# Replacements in an antibody Fv modelled against a gamma-butyrobetaine hydroxylase-like domain

The target was a gamma-butyrobetaine hydroxylase-like N-terminal domain-containing protein from Pseudomonadota.

Target sequence: MSLTTPLPARLTVHRQTRVLEIVFEDGASFRIPFELMRVYSPSAEVRGHGPGQETLQTGKREVLIDALEPVGNYAVQPTFSDGHDTGIFTWEYLYFLGAEQDRLWSEYLSRLAKAGANRETPVPQQGAGGTGGCGHGARHDH

Starting Fv, numbered sequentially along each chain: VH: EVQLVQSGAEVKKPGESLRISCKGSGYTFEGYLISWVRQMPGKGLEWMGRIFAYISSTNYSPSFQGHVTLSADKSISTAYLQWSSLKASDTAIYYCARIAEYYAGAFDSWGQGTLVTVSS VL: DIQMTQSPSSLSASVGDRVTITCRASQSIKKFLNWYQQKPGKAPKLLIYAASKLLSGVPSRFSGRLSGTDFTLTISSLQPEDFATYYCQQVYDVLSTFGQGTKVEIK

Predicted structure:
């Protein structure tokens, strides 16, 4: 027997706490941080086209969702306060983010640490496996 | 590299069961939707349905609802298309394809296709 | 569900010709329309997504445009490798649908 697509019963953007609340008709309920959504946005800017092409997102701690547009009957397209609007979040992907958020967050923090980056300071985009430490943002010349 | 590799061609008789497979590699399989598409000989593309392997949730085209079953085993990154009782009209090439949200829901990677021939 | 009416069903053209293929949606699908190319014996290949965005590696002679519910694929200067069948697809609704296809034959 196939499961049906999880449908949202309620979807609330909480700007003050920076979370998207989603309650599914099957009873699952999640509070998904805007930052988690932004750094795992299902967009080419973030995920690339294959393994090793993911772009580490930095400096997104304060990001907000400014708008949330429906896509048909199966997804939403947020506009983030940093101008990112290319991610289409299906109900299935929101379920995945909600259910796996602790694991995904730990993986993201590990990637930040390995790159010498953080959640507060944006770093220019680099090739696969790069860090924010290449000459684009160097601060040693004050 | 993203790849979808399908099981080989099948020759079956009406009334027989069949399950064909689509194995994904080079990406997080259970984080993407997989669609199945039928192409009958000399005809166009027909969307059959889609599956999300993380929770095995499905949507079917009305034309295929009740005739086929979509399933997945995320532990081996594999999606399945299954018939409990094949008909001669099921003779076609069947494709699996990955739905890429970052291409606005376009199907960015396709399997090579599986030819299913159903005849007496 | 959303019907995609694709035209023409086939056409013949010479190398260098400008070719236009049209899809009309039965209702608004915003920009959620894709174009695929399929050569004989091969799986379809994505050319254009979101009505007008070229996939990386697709030649610039391909372009997509939308006006309301009318969508066009244009090949500005047809090349020998462009003879194939082209399909539009809407992905606005969870129940996706394809157009019937347009076979492009080179004279």
């Amino acid at each position: 027997m196939s499961l049906t697509t999880p449908l949202p019963a309620r979807l609330t953007v909480h700007r003050q706490t920076r979370v998207l609340e989603i309650v599914f008709e099957d009873g699952a309920s999640f509070r998904i941080p805007f930052e988690l959504m932004r750094v795992y946005s299902p967009s080419a800017e973030v995920r690339g086209h294959g393994p090793g092409q993911e772009t580490l997102q930095t400096g997104k701690r304060e990001v907000l969702i400014d708008a949330l547009e429906p896509v048909g009957n199966y997804a939403v397209q947020p506009t983030f306060s940093d101008g990112h609007d290319t991610g289409i979040f299906t109900w299935e992907y929101l379920y995945f983010l909600g259910a796996e958020q602790d694991r995904l967050w730990s993986e993201y923090l590990s990637r930040l640490a390995k790159a010498g980056a953080n959640r507060e300071t944006p770093v220019p985009q680099q090739g696969a496996g790069g860090t924010g430490g290449c000459g684009h943002g160097a601060r040693h010349d004050h | 590299e993203v790849q979808l590799v399908q099981s080989g061609a099948e020759v079956k008789k009406p009334g027989e069961s069949l399950r064909i497979s689509c194995k994904g590699s080079g990406y997080t399989f259970e984080g993407y939707l997989i669609s199945w598409v039928r192409q009958m000989p000399g005809k166009g593309l027909e969307w059959m349905g889609r599956i999300f392997a993380y929770i095995s949730s499905t949507n079917y085209s009305p034309s295929f609802q009740g005739h086929v079953t979509l399933s997945a085993d995320k532990s081996i990154s594999t999606a399945y298309l299954q018939w409990s009782s094949l008909k001669a009209s099921d003779t076609a090439i069947y494709y699996c394809a990955r739905i890429a949200e970052y291409y606005a829901g376009a199907f960015d990677s396709w399997g090579q296709g599986t030819l299913v021939t159903v005849s007496s | 569900d959303i019907q995609m009416t694709q035209s023409p069903s086939s056409l013949s053209a010479s190398v260098g010709d400008r070719v236009t293929i049209t899809c009309r949606a039965s209702q608004s699908i915003k920009k959620f329309l894709n174009w695929y190319q399929q050569k004989p014996g091969k799986a379809p290949k994505l050319l254009i997504y979101a009505a007008s965005k070229l996939l990386s590696g697709v030649p610039s002679r391909f372009s997509g445009r939308l006006s309301g519910t009318d969508f066009t694929l244009t090949i500005s200067s047809l090349q020998p490798e462009d003879f194939a069948t082209y399909y539009c697809q809407q992905v606005y609704d969870v129940l996706s649908t394809f157009g019937q296809g347009t076979k492009v034959e080179i004279k």

All structures and binding outcomes here were computed predictions, not laboratory measurements.

Step 1. VH Tyr54Ile decreased predicted affinity relative to the starting design. In CDR-H2, the tyrosine had rested against the target's helical residues Phe96, Ala99 and Glu100 and formed a hydrogen bond to Glu100. Isoleucine is shorter and has neither a ring nor a hydroxyl, so it probably could not serve this partly polar patch. The variant could not be placed reliably on the target and was dropped.

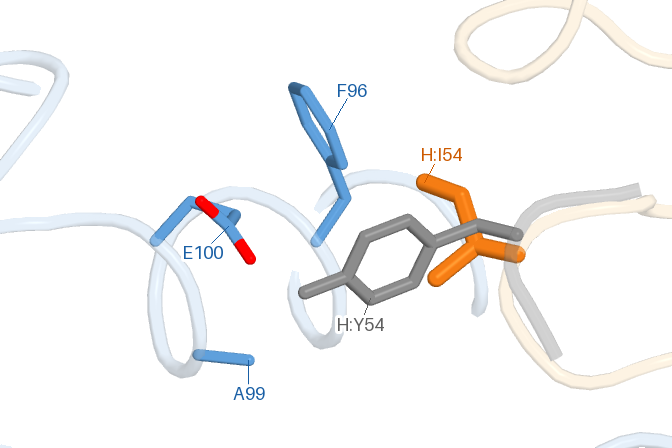
VH Tyr54Ile laid onto the earlier pose near the target's Phe96, Ala99 and Glu100, with the old side chain gray, the new one orange and target residues blue. These views use one predicted model apiece and draw its polar contacts as dashes; a bond that most other predictions lack is treated as absent in the text.

Step 2. VH Tyr102Arg was predicted to be harmful. This CDR-H3 tyrosine had lain against the target's Ser43 and Arg47, with a main-chain hydrogen bond to Pro42. The arginine variant's binding mode was uncertain, but losing the ring and bringing a positive charge near the target's Arg47 were both plausible costs. The tyrosine stayed.

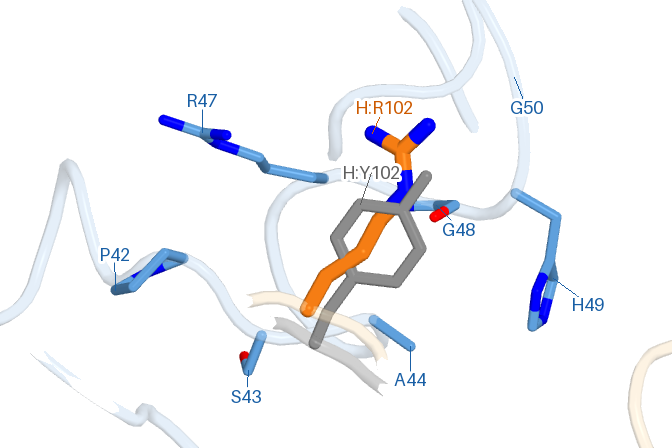
VH Tyr102Arg beside the target's Pro42, Ser43, Arg47 and neighboring residues.

Step 3. With VH Tyr103Asn, computed binding went down. The tyrosine, also in CDR-H3, had both packed against and hydrogen-bonded to His49 in a target loop. Asparagine can form hydrogen bonds too, but probably lacked the reach and flat surface to engage the histidine. No dependable pose emerged, and the replacement was discarded.

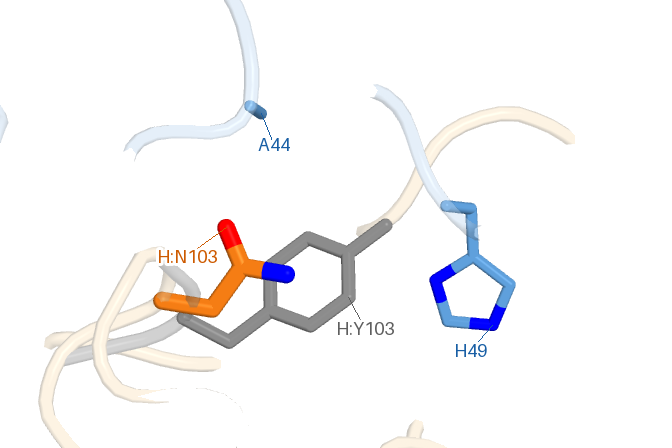
VH Tyr103Asn with the target's Ala44 and His49.

Step 4. VL Phe32Tyr gave a predicted loss. The CDR-L1 phenylalanine had sat on the target's Val71 and Ile88, and an added hydroxyl may have been hard to accommodate against these nonpolar side chains. The variant's position on the target was too uncertain to confirm this. The starting Fv remained the working design.

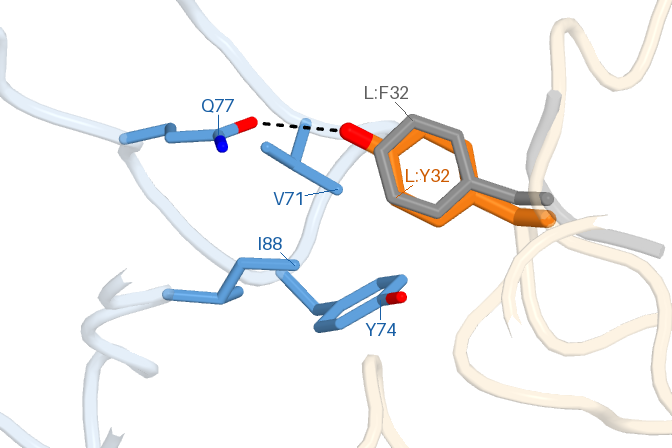
VL Phe32Tyr among the target's Val71, Tyr74, Gln77 and Ile88.

Step 5. VH Gly105Leu improved the modelled interface. The CDR-H3 glycine had made no lasting contact, whereas leucine packed against the target's Tyr74 and Ile88, apparently filling unused space on a hydrophobic surface. Elsewhere, VH Arg50 came to rest on the target's Tyr74, and VL Lys30 formed a salt bridge with the target's Glu69. The leucine entered the working design.

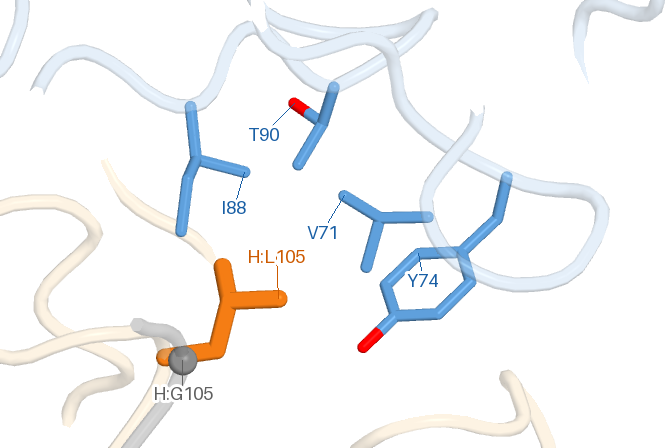
VH Gly105Leu facing the target's Val71, Tyr74, Ile88 and Thr90.

Step 6. VH Gly26Tyr left predicted affinity about the same. The CDR-H1 glycine had only grazed the target's Pro51, and the much larger tyrosine did no more than that. Extra bulk seemed to offer little where it found no surface to settle on, and the glycine was kept.

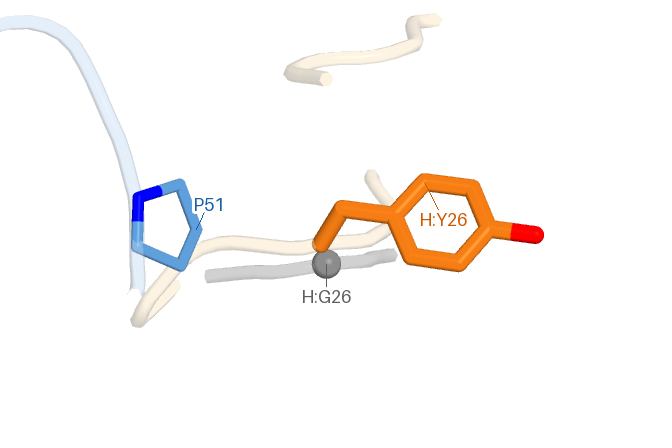
VH Gly26Tyr near the target's Pro51.

Step 7. VH Leu33Phe was predicted to be harmless but no help. Leucine at this CDR-H1 position had packed against the target's Glu92, and phenylalanine covered Thr90 as well. In CDR-H2, VH Ser56 gained a main-chain hydrogen bond with the target's Leu3, while VH Ser57 touched and hydrogen-bonded to the target's Glu92. Why these additions brought no benefit was unclear. The working design kept leucine.

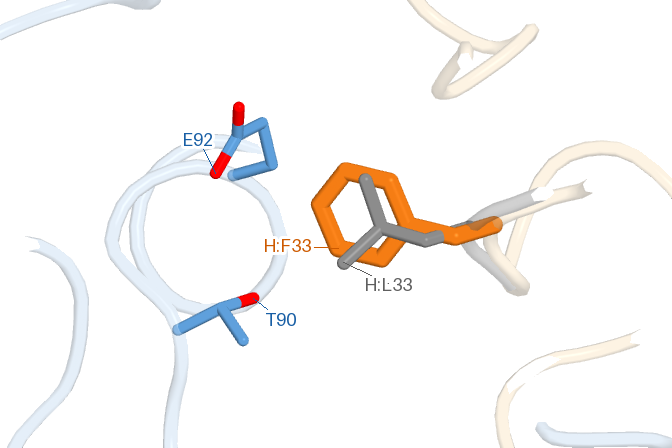
VH Leu33Phe with the target's Thr90 and Glu92.

Step 8. Upon VH Ala104Tyr, predicted affinity increased. The CDR-H3 alanine had scarcely reached the target's Ile88, but the tyrosine packed against it. The ring probably buried more of the hydrophobic patch already used by VH Leu105 and VL Phe32; no hydrogen bond from its hydroxyl was seen. The replacement was carried forward alongside VH Leu105.

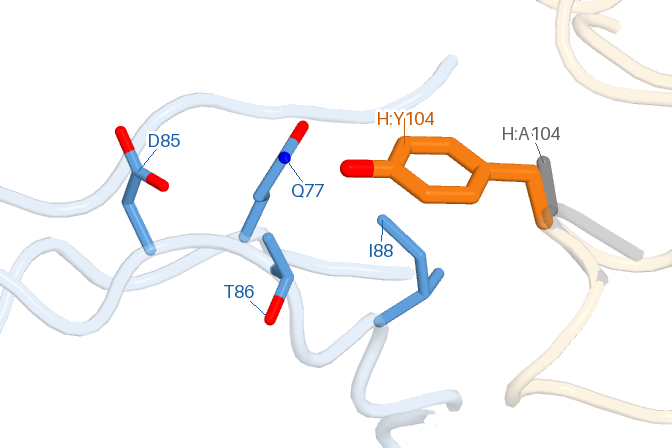
VH Ala104Tyr near the target's Gln77, Asp85, Thr86 and Ile88.

Step 9. VH Gly31Ile produced a large predicted gain. Glycine at this CDR-H1 position had made only marginal contact with the target's Tyr93. Isoleucine settled against both Tyr93 and Phe96, which sit about a turn apart on a target helix, and VH Tyr102 additionally reached the target's Ala44. Covering these aromatic rings with a branched nonpolar side chain was the likely source of the gain. The isoleucine joined the working design.

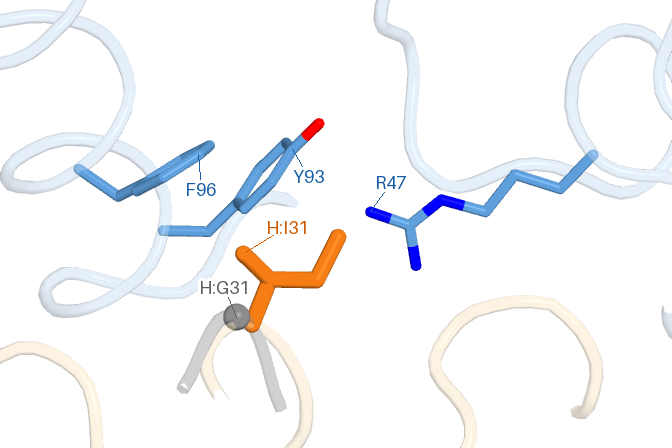
VH Gly31Ile with the target's Arg47, Tyr93 and Phe96.

Step 10. With VH Leu33Tyr, computed binding held roughly level. Where leucine had simply lain against the target's Glu92, tyrosine packed on and hydrogen-bonded to both Thr90 and Glu92. VH Ser57 again touched and bonded to the target's Glu92, and VL Lys30 bonded to the backbone of the target's Pro70, but VH Phe52 lost contact with the target's Phe96. Together with step 7, this suggested that the site accepted a ring without rewarding it. Leucine was retained.

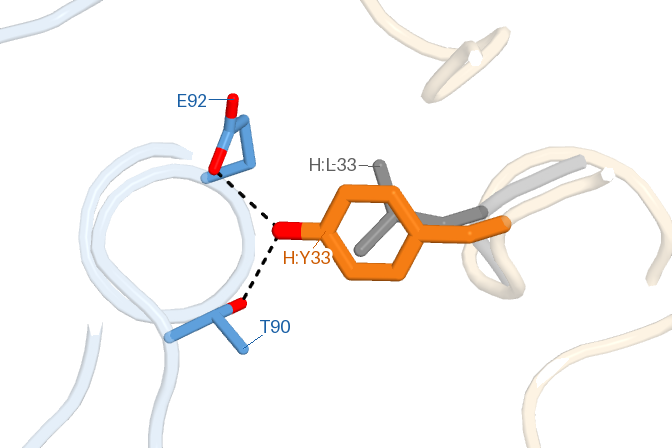
VH Leu33Tyr against the target's Thr90 and Glu92.

Step 11. VH Tyr27Gln was predicted to be neutral. Neither side chain at this CDR-H1 position engaged the target consistently, although contacts shifted around it. VH Glu30 met the target's Phe96 and formed a salt bridge with its Arg103, and VH Tyr54 reached the target's Tyr95, while VH Tyr32 lost its hydrogen bond to the target's Arg47. The rearrangement had no clear net effect and was not adopted.

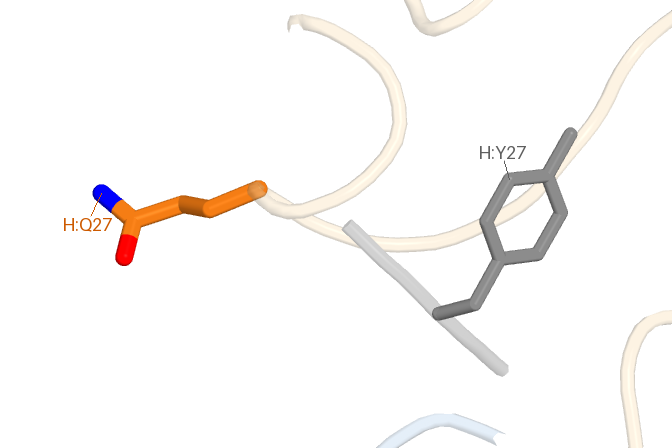
VH Tyr27Gln, with the old binder laid onto the new pose and no target residue close enough to draw.

Step 12. VH Thr28Asn made no appreciable difference to the modelled interface. Both residues are small and polar, and neither held a stable contact with the target from this part of CDR-H1, so there was presumably little to gain or lose. The threonine stayed.

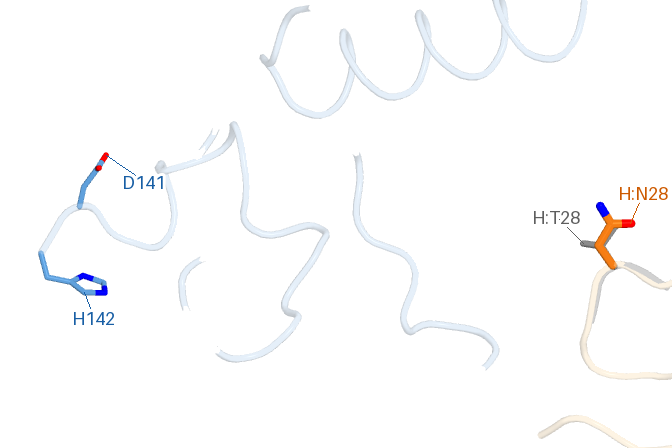
VH Thr28Asn with the target's Asp141 and His142.

Step 13. After VH Phe52Leu, the modelled interface deteriorated. The CDR-H2 phenylalanine had spanned the target's Glu92 and Phe96. Leucine reached only Glu92, and VH Leu33 lost its own contact with that target residue. The smaller side chain probably covered the helix less well, although the missing Phe96 contact may not have been the whole reason, since it had also disappeared in step 10 without a net predicted cost. The replacement was rejected.

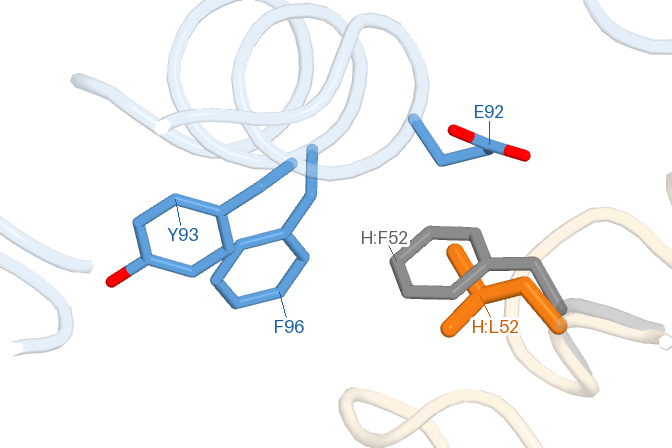
VH Phe52Leu beside the target's Glu92, Tyr93 and Phe96.

Step 14. VL Asp93Thr brought neither a predicted gain nor a loss. This CDR-L3 aspartate had hydrogen-bonded to the target's Asn73 in the starting design, but in the working design it only brushed Asn73 and Tyr74. Threonine just skimmed the target's Tyr74. The negative charge appeared to matter little, and the working design was left as it was.

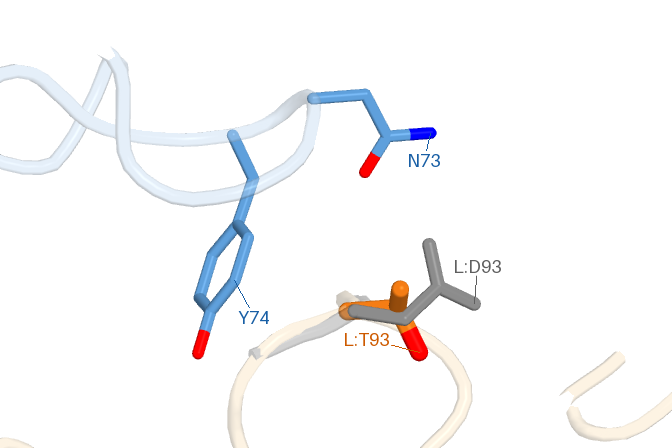
VL Asp93Thr near the target's Asn73 and Tyr74.

Step 15. Predicted affinity was essentially unchanged by VH Tyr32Met. The CDR-H1 tyrosine had hydrogen-bonded to the target's Arg47, whereas methionine made no persistent contact. VH Tyr27 instead packed against and bonded to that arginine, perhaps compensating. VH Glu30 also reached the target's Phe96, and VH Leu33 came away from the target's Glu92. The methionine was not carried forward.

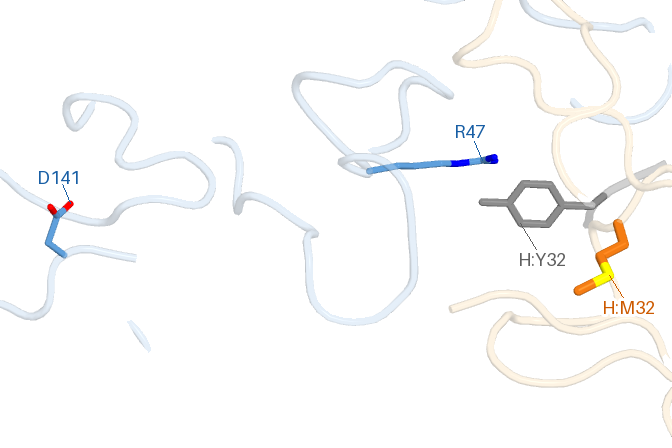
VH Tyr32Met with the target's Arg47 and Asp141.

Step 16. VH Arg50Lys left computed binding about where it was. The CDR-H2 arginine had formed a salt bridge with the target's Glu92 and leaned on its Tyr74. Lysine kept the charge but lost the bridge and hardly touched Tyr74. Meanwhile, VL Val94 gained packing and a backbone hydrogen bond with the target's Asn73. Either these made up the difference or the bridge had contributed little. The arginine remained.

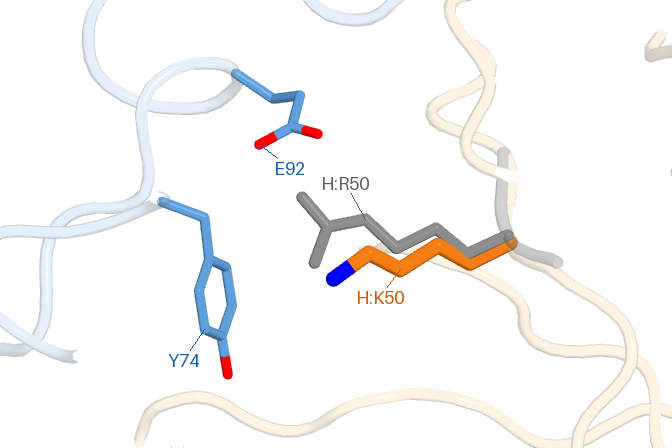
VH Arg50Lys with the target's Tyr74 and Glu92.

Step 17. VH Tyr32Phe had no clear effect on predicted affinity. Removing the hydroxyl ended the hydrogen bond to the target's Arg47 and left the ring in only glancing contact. No substitute contact appeared this time, so the bond itself was probably dispensable, consistent with steps 11 and 15. The working design kept tyrosine.

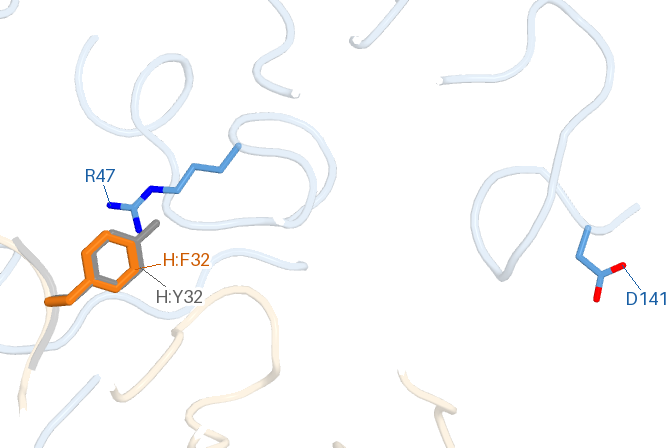
VH Tyr32Phe near the target's Arg47 and Asp141.

The best design overall carried VH Gly31Ile + Ala104Tyr + Gly105Leu, with VL unchanged. Its predicted binding was far better than that of the starting Fv, and its interface was modelled with confidence.

Final Fv: VH: EVQLVQSGAEVKKPGESLRISCKGSGYTFEIYLISWVRQMPGKGLEWMGRIFAYISSTNYSPSFQGHVTLSADKSISTAYLQWSSLKASDTAIYYCARIAEYYYLAFDSWGQGTLVTVSS VL: DIQMTQSPSSLSASVGDRVTITCRASQSIKKFLNWYQQKPGKAPKLLIYAASKLLSGVPSRFSGRLSGTDFTLTISSLQPEDFATYYCQQVYDVLSTFGQGTKVEIK

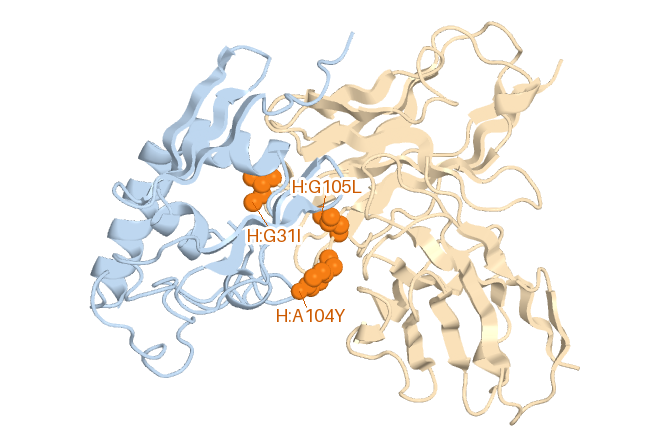
The whole final complex, with the target pale blue, the binder pale orange and the side chains of VH Gly31Ile + Ala104Tyr + Gly105Leu as orange spheres.

The predictions favored covering two hydrophobic areas of this target. On the helix bearing Tyr93 and Phe96, they favored a branched nonpolar side chain at VH position 31, supported by the rings of VH Phe52 and VH Tyr54, the latter also bonding to the target's Glu100. On the patch formed by the target's Val71, Tyr74 and Ile88, they favored leucine at VH 105, tyrosine at VH 104 and phenylalanine at VL 32. Along the target's stretch from Pro42 to His49, they preferred tyrosines at VH 102 and 103 to the arginine and asparagine tried there.

Every predicted gain came from replacing a glycine or alanine with a larger side chain that reached nonpolar target surface. Bulk that found no such surface at VH 26, and extra hydrogen bonds at VH 33, brought no predicted benefit, while the polar contacts of VH Tyr32 and VH Arg50 could be given up with little change. The changes the predictions disfavored were removing the rings at VH 52, 54, 102 and 103, and adding a hydroxyl to VL Phe32.